# Designing a minibinder against YybR

The target is the putative bacterial HTH-type transcriptional regulator YybR.

Target sequence: MPTHQASIKKSGEKLVDKIKRGDVLEKECPSREILRNVTSKWGVLTLLALYGGDSARFSVLRRRVSGISEKMLSQTLQALEADGFIKRTAYQVTPLHVEYSLTIMGEEVAARILELAGWIEVNVPDILEHRQAYQAQNETV

Starting minibinder: PPPPSPGSPSGRRRRRARRRAIDALIRYLARLDDDDDDFGDMFAALGAFDRVLTSGSNEDLEEFAESFLRAVS

Structure prediction before any mutation:
Amino acid sequence: MPTHQASIKKSGEKLVDKIKRGDVLEKECPSREILRNVTSKWGVLTLLALYGGDSARFSVLRRRVSGISEKMLSQTLQALEADGFIKRTAYQVTPLHVEYSLTIMGEEVAARILELAGWIEVNVPDILEHRQAYQAQNETV
Amino acid sequence: PPPPSPGSPSGRRRRRARRRAIDALIRYLARLDDDDDDFGDMFAALGAFDRVLTSGSNEDLEEFAESFLRAVS
């Protein structure tokens, strides 16, 4: 397969240079925008609806993501597709048949969101114990 | 003890159970308001789902789905 090398030159900026400029945590930071797209309500629900290798047409997704408007689902799919988490497959049939599915990277990000949530649930008792101890130490007897 | 080992033929059953649990979860989460308090509630529900998906039987996934469907009814 051919390699696309043109974008490497534009993406060669080192993390240390971003930190020096204060850009890493700026509102317009690429990481913040990507994170927003995958942790928003509709982003999470759309990723979840496709999780586990399922594919679906737009109309099926809209029914699965209960309450989402057509405009919002279209915007969510476009953002996730642009970031490489969802792929749009057009089948060569008449009438046009289009389905959406998670890419490998989309499956990975969805799993990591679930893993973070699950990790918290597993660790709730230990976290609450530490919180209670901290609060007790900060309350004057 | 570990959940019952699904035989090789139960892969389709597990996929269906997972699909049902996901759909129930989505119905529940879609009703939450789009504010900061509901972000925490969303993440807690995702965590509960992750535990059932990771360690639960097909029956546990079905009960998960029924619990969330009852919550939205």
């Amino acid at each position: 397969m051919p390699t696309h090398q043109a974008s490497i030159k534009k993406s060669g900026e080192k993390l240390v240079d971003k930190i020096k400029r204060g850009d890493v945590l700026e509102k317009e930071c690429p990481s913040r925008e990507i994170l927003r797209n995958v942790t928003s309500k509709w982003g999470v629900l759309t990723l979840l609806a496709l999780y586990g290798g399922d594919s679906a047409r737009f109309s099926v997704l809209r029914r699965r993501v209960s309450g989402i408007s057509e405009k919002m689902l279209s915007q969510t799919l476009q953002a996730l597709e642009a970031d490489g988490f969802i792929k749009r497959t057009a089948y060569q049939v008449t009438p046009l048949h289009v389905e959406y599915s998670l890419t490998i990277m989309g499956e990975e990000v969805a799993a990591r969101i679930l893993e973070l949530a699950g990790w918290i649930e597993v660790n709730v008792p230990d976290i609450l114990e530490h919180r209670q101890a901290y609060q007790a130490q900060n309350e004057t007897v | 003890p570990p959940p019952p080992s699904p035989g090789s033929p139960s892969g389709r059953r597990r996929r269906r159970a997972r699909r049902r649990a996901i759909d129930a979860l989505i119905r529940y989460l879609a009703r939450l308001d789009d504010d900061d308090d509901d972000f925490g509630d969303m993440f807690a529900a995702l965590g509960a789902f992750d535990r059932v998906l990771t360690s639960g039987s097909n029956e546990d996934l079905e009960e998960f789905a029924e619990s969330f469907l009852r919550a939205v009814s």

Every structure and binding outcome here is a computational prediction, not an experimental measurement.

## Round 1: L32Y/G47N

With L32Y/G47N, the modelled interface deteriorates sharply, and the binder cannot be placed reliably. Binder L32, in a loop, originally hydrogen-bonds through its backbone to target K41. Binder G47, in helix 2, lies close to target A117, G118 and E121, where asparagine may not fit, though either mutation could be responsible.

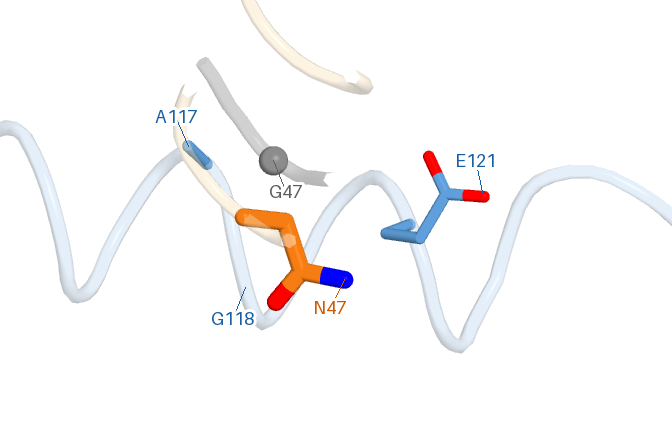
G47N beside target A117, G118 and E121, with the old side chain gray, the new one orange and target residues blue. Dashes in these pictures mark polar contacts in a single prediction; the text follows the consensus of the predictions, so the two can differ.

## Round 2: F43L/A44Q/E66R

The calculation is indifferent to F43L/A44Q/E66R, so the starting design stays. In helix 2, binder F43 rests against target I113, L116 and A117, whereas leucine only grazes A117. Binder Q44, like alanine, just brushes target E121, and position 66 in helix 3 has no lasting contact either way. The contacts do not explain why losing the ring's packing costs so little.

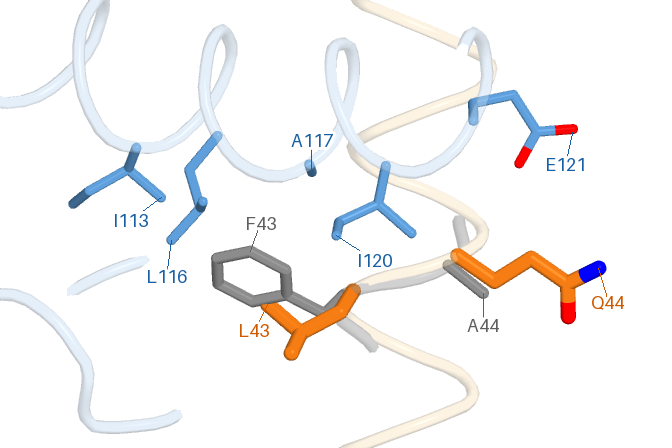
F43L and A44Q with target I113, L116, A117, I120 and E121.

## Round 3: S5R/F43L/G47A

S5R/F43L/G47A is strongly disfavored by the calculation, which finds no dependable binding arrangement. Binder S5 is a loop residue with no lasting contact, and F43L was tolerated in round 2. Suspicion therefore falls on G47A, whose methyl group may crowd the target helix around A117, although it is not tested alone.

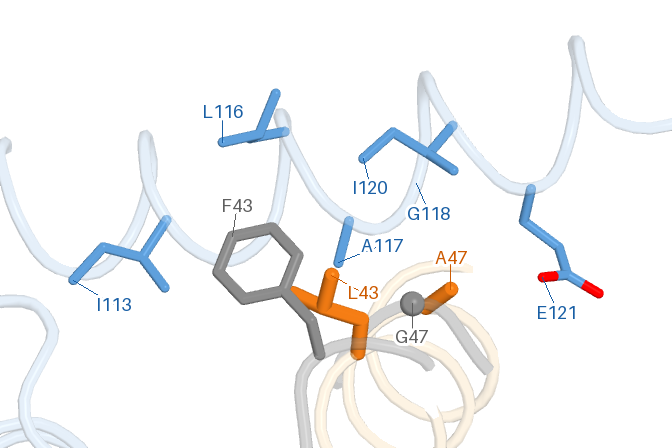
F43L and G47A near target I113, A117, G118 and E121.

## Round 4: I22F/L32V/F43I

The I22F/L32V/F43I variant is expected to be a weaker binder. In helix 1, F22 keeps isoleucine's contact with target L48 and adds Y51, but binder L25 loses L48. Binder V32 preserves the backbone bond to target K41, while I43 keeps target A117 and trades I113 and L116 for I120. The hydrophobic contacts are rearranged, perhaps into a poorer fit.

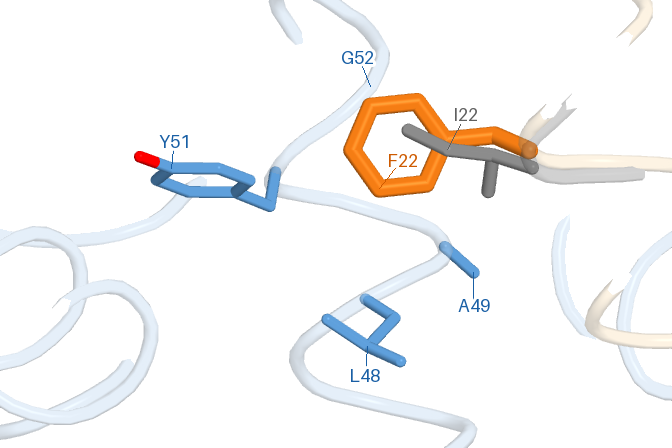
I22F with target L48, A49, Y51 and G52.

## Round 5: R27A/L46Y

R27A/L46Y makes the modelled interface deteriorate. Binder R27, in helix 1, gives up only a glancing contact with target S66. In helix 2, L46 sits against target V44 and L114, and tyrosine exchanges L114 for L48. Binder L25 and M42 also lose target L48 and V44, respectively, suggesting that the large, polar-tipped ring displaces its neighbors.

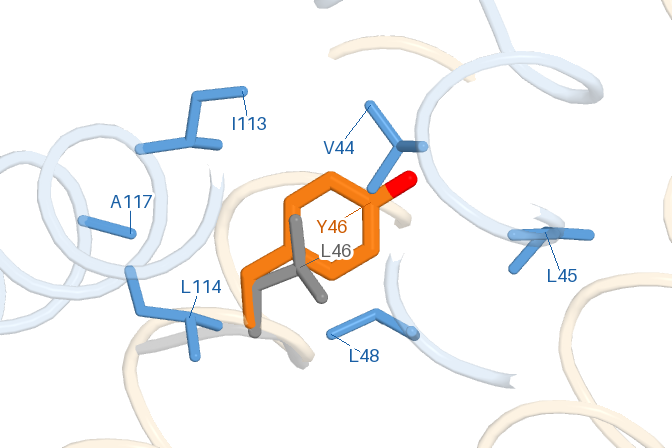
L46Y among target V44, L45, L48 and L114.

## Round 6: A30F/D50N/R51E

Predicted binding is essentially unchanged by A30F/D50N/R51E, and the variant is not adopted. At the end of helix 1, F30 retains alanine's contacts with target K41 and S66 and adds W42, L45, G67 and I68. In helix 2, N50 keeps target L114 and G118, while E51 keeps V122 and swaps E121 for G118. Putting an acid near target E121 may offset the extra packing.

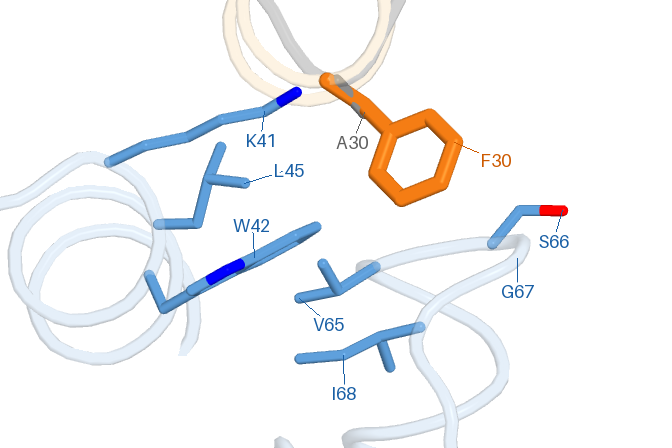
A30F with target K41, W42, L45, S66, G67 and I68.

## Round 7: A44S/F68M

A44S/F68M is favored by the calculation and becomes the best design so far, with both mutations carried forward. Binder position 44 only skims target E121 before and after, and position 68 in helix 3 makes no lasting contact. A serine hydroxyl suits a nearby carboxylate, but the contacts at this stage do not account for the gain.

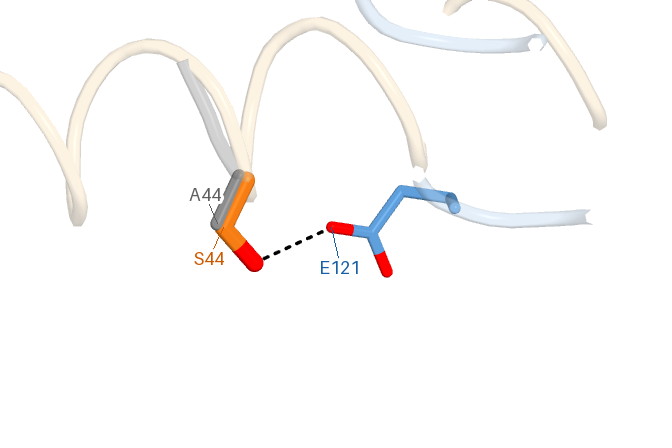
A44S beside target E121.

## Round 8: L29F/S44N/A48P

L29F/S44N/A48P is expected to be a much weaker binder. In helix 1, F29 keeps leucine's contact with target L45 and adds a backbone bond to K41. Binder N44 loses touch with target E121, while P48 presses closer to it than alanine did. Proline lacks the amide hydrogen a helix needs, so it may distort helix 2, consistent with binder F43 shifting from target I113 to I120.

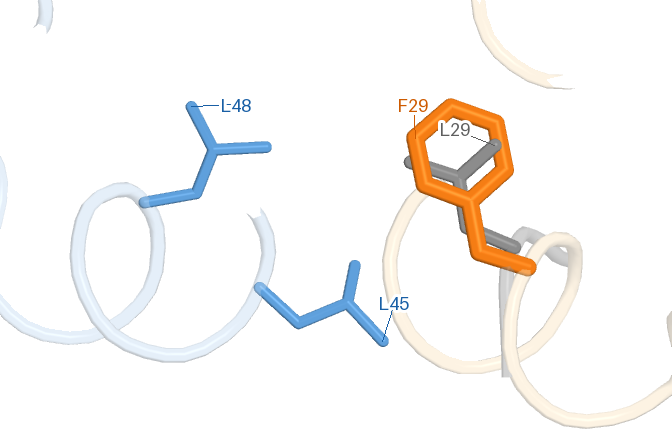
L29F with target L45 and L48.

## Round 9: I22P/I26V

The modelled interface deteriorates greatly with I22P/I26V. Binder P22 loses target L48. Binder I26, also in helix 1, spans target L45, L48, A49 and V65, but the shorter valine reaches only V65 and R64. Binder R18 and R19 lose their bonds to target G52 and D54 as well. A disrupted helix and an underfilled hydrophobic patch probably both contribute.

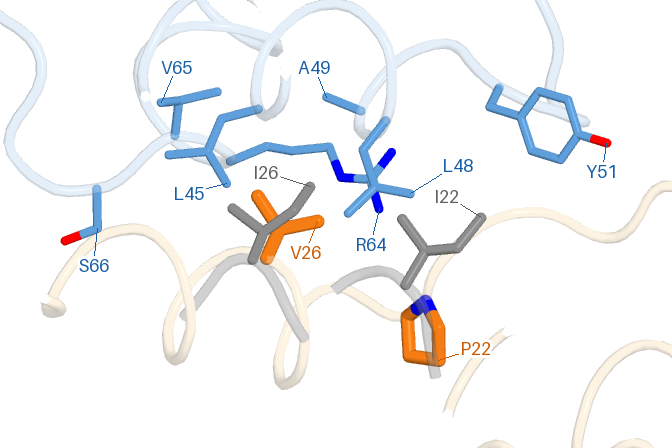
I26V and I22P with target L45, L48, A49, R64 and V65.

## Round 10: G47A/D50N

The calculation disfavors G47A/D50N. Binder A47 now leans on target A117 and E121, and N50 keeps L114 but loses G118. Binder R51 gains a salt bridge to target E121, yet binder R18, L25 and M42 all lose contacts. Alanine can evidently be accommodated at 47, but it may wedge the partners apart.

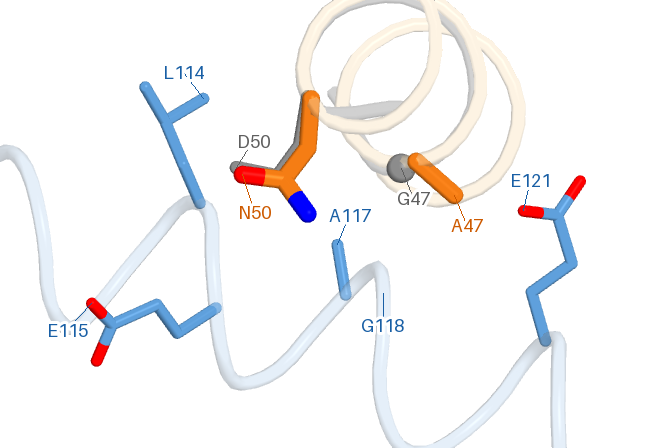
D50N and G47A with target L114, A117, G118 and E121.

## Round 11: I26Q/A30L/L32K

For I26Q/A30L/L32K, the expectation is a far weaker binder. Binder Q26 hydrogen-bonds to the backbone of target L45, but of isoleucine's hydrophobic contacts it keeps only A49. Binder L30 adds target W42, L45 and V65, yet both it and K32 lose their backbone bonds to K41. The new packing and hydrogen bond apparently cannot replace what is lost.

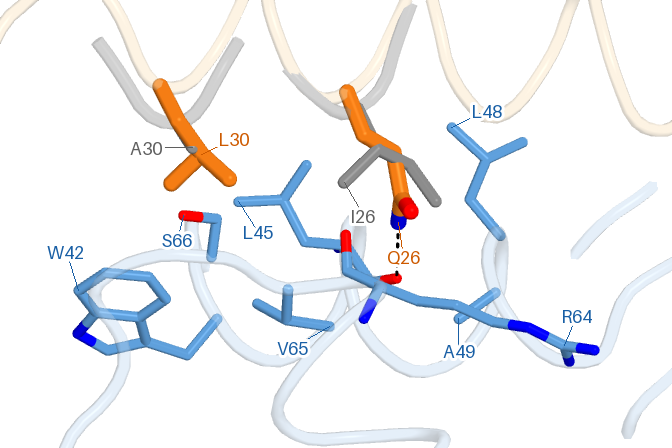
I26Q and A30L with target W42, L45, L48, A49, V65 and S66.

## Round 12: R18H/G47R

R18H/G47R is heavily disfavored, and the model settles on no trustworthy complex. In helix 1, R18H replaces the arginine that hydrogen-bonds to the backbone of target G52. Arginine at binder 47 might pair with target E121, but it is probably too bulky for the gap. Every variant that replaces G47 has fared worse, though always with other mutations present.

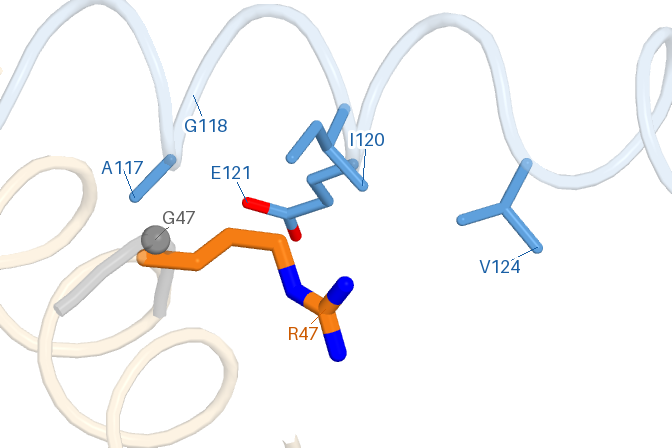
G47R near target A117, G118, I120, E121 and V124.

## Round 13: L25Q/I26H/F43L

Under L25Q/I26H/F43L, the modelled interface deteriorates severely, leaving the binder's position uncertain. Binder L25 and I26 both cover target L48, and polar replacements there would be costly to bury. Since F43L was tolerated in round 2, these helix 1 mutations are the likelier cause.

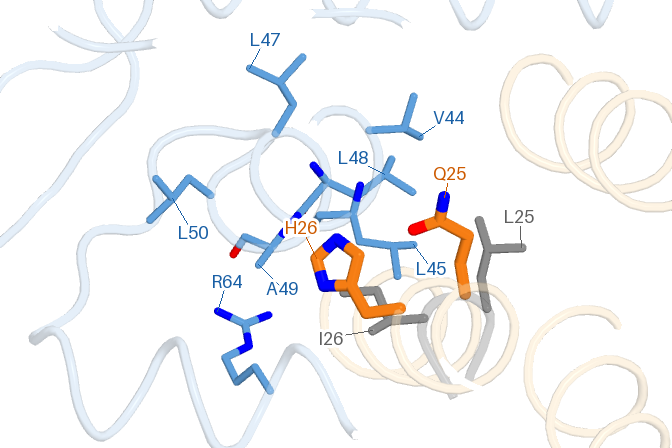
I26H and L25Q near target L45, L48 and A49, with the variant laid onto the earlier design's pose.

## Round 14: I26W/L29H/D50E

I26W/L29H/D50E is expected to bind much more weakly. The binder shifts: W26 keeps isoleucine's partners and adds target R64, H29 leaves L45 for V65 and S66, and E50 adds E115. Binder I22 loses target L48, and binder R18 loses G52. An oversized ring at 26 and a polar one at 29 may push helix 1 out of place.

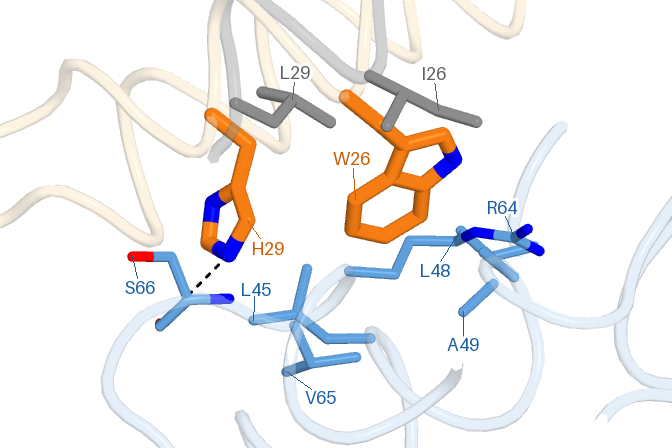
I26W and L29H with target L45, L48, V65 and S66, with the old binder laid onto the new pose.

## Round 15: L29I/F43W/S67A

With L29I/F43W/S67A, the modelled interface improves, and all three mutations enter the best design so far. Binder I29 keeps target L45, and position 67 in helix 3 remains without lasting contact. Binder W43 holds target I113 and A117 and also reaches T39, while binder M42 takes over from D34 in lying against target K41. The broader ring is a plausible source of the gain, but is not tested alone.

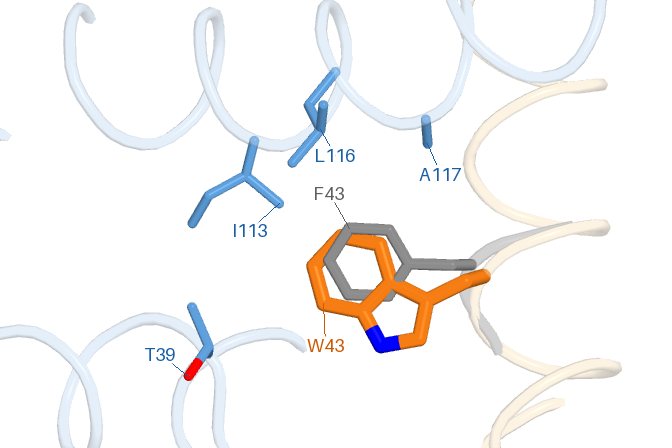
F43W with target T39, I113, L116 and A117.

## Round 16: I22K/R51D

I22K/R51D is disfavored by the calculation. Binder I22 lies against target L48 and Y51. Lysine keeps L48, hydrogen-bonds to both backbones and forms a salt bridge with target D54, but approaches the like-charged R64. Binder D51 loses arginine's contact with target V122. Repulsion and lost packing may outweigh the new polar bonds.

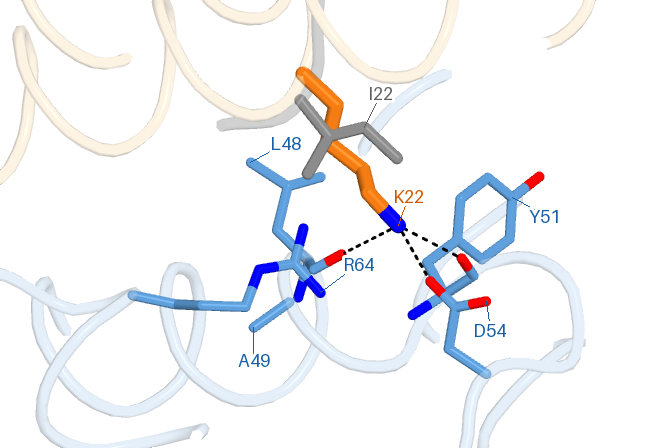
I22K with target L48, Y51, D54 and R64.

## Round 17: M42Y/F49Y

The M42Y/F49Y variant is expected to be a considerably weaker binder. In helix 2, Y42 trades methionine's packing against target K41 and V44 for a hydrogen bond to the T39 backbone. Binder Y49 keeps target L114, while binder L25 loses target L48. The rigid ring at 42 may fit less well than flexible methionine, and the hydroxyl at 49 may also carry a cost.

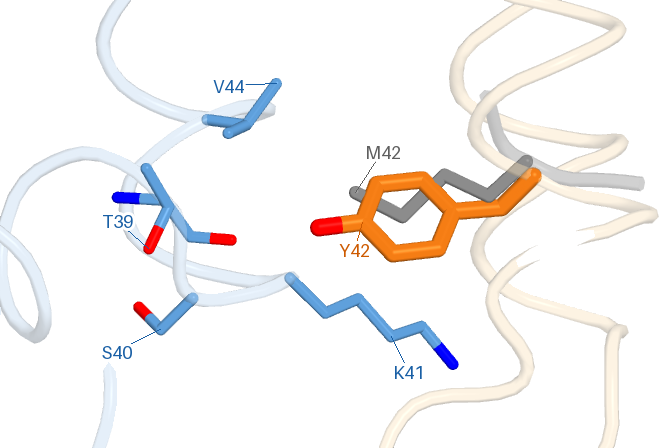
M42Y with target T39, S40, K41 and V44.

## Round 18: W43M/D50N

The modelled interface deteriorates with W43M/D50N. Binder M43 keeps target A117 but loses T39 and I113, and binder M42 loses target K41. Binder N50 touches target L114 and G118 just as aspartate does. Losing the ring looks the likelier cause, although D50N also appeared in the disfavored round 10.

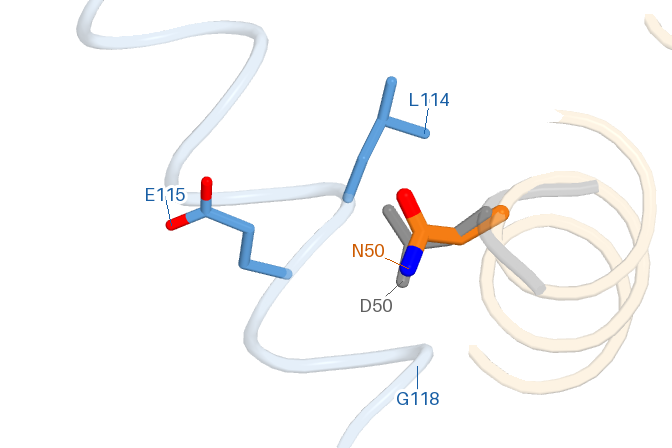
D50N with target L114, E115 and G118.

## Round 19: L46V/L53F

L46V/L53F is expected to give a weaker binder. Binder V46 keeps target L114 but swaps V44 for A117. At binder 53, also in helix 2, phenylalanine settles against target Y51, which leucine scarcely reaches, while binder R19 loses its bond to the target A49 backbone. Valine's shorter reach and lower helix propensity may outweigh the added aromatic contact.

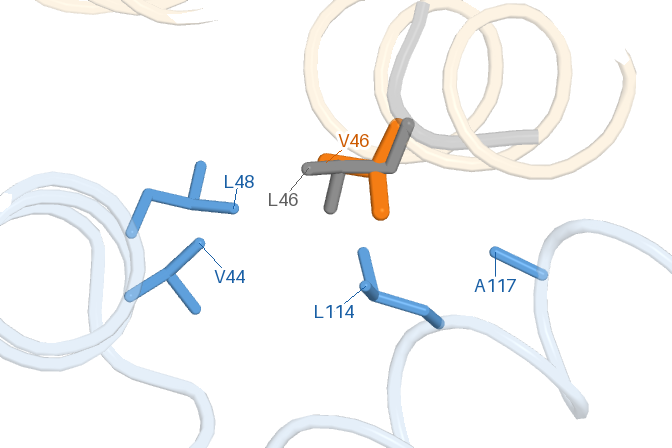
L46V with target V44, L48, L114 and A117.

## What YybR wants from a binder

The best design overall comes from round 15. It carries L29I/F43W/A44S/S67A/F68M and is favored over the start, with a confidently predicted interface.

Final sequence: PPPPSPGSPSGRRRRRARRRAIDALIRYIARLDDDDDDFGDMWSALGAFDRVLTSGSNEDLEEFAEAMLRAVS

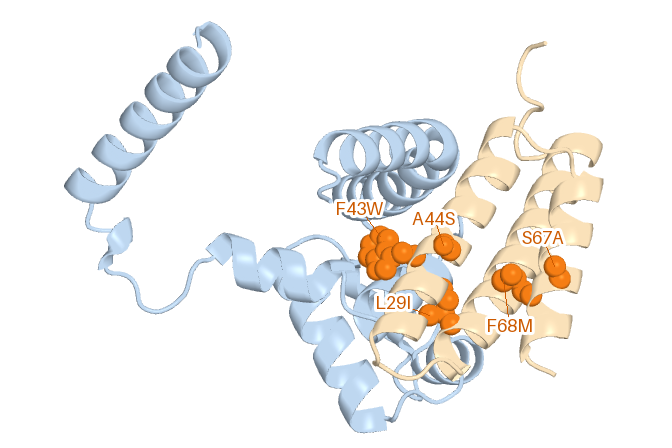
The final complex, with the target pale blue, the binder pale orange and side chains that differ from the start as orange spheres.

The predictions favor two hydrophobic helical faces, although mutations always came in groups, so single-position preferences remain inferences. In binder helix 1, aliphatic side chains at 22, 25, 26 and 29 cover the patch formed by target L45, L48, A49 and V65. Isoleucine is preferred at 26, since variants with smaller, larger or polar residues there all fare far worse.

In binder helix 2, the predictions favor flexible M42 and medium-sized L46 against target V44, a broad W43 across T39, I113 and A117, and F49 against L114. Glycine at binder 47 appears to let the helices approach closely.

Polar contacts frame this core in the final model. Binder R18 and R19 bond to the backbones of target G52 and A49, the binder backbone at 30 and 32 holds target K41, and binder S44 now hydrogen-bonds to target E121. Binder D50 and R51 rest against target G118 and V122, respectively.

The predictions argue against prolines within the binding helices, added bulk at binder 47, tyrosine at 42 or 46, and trading hydrophobic packing for new polar bonds.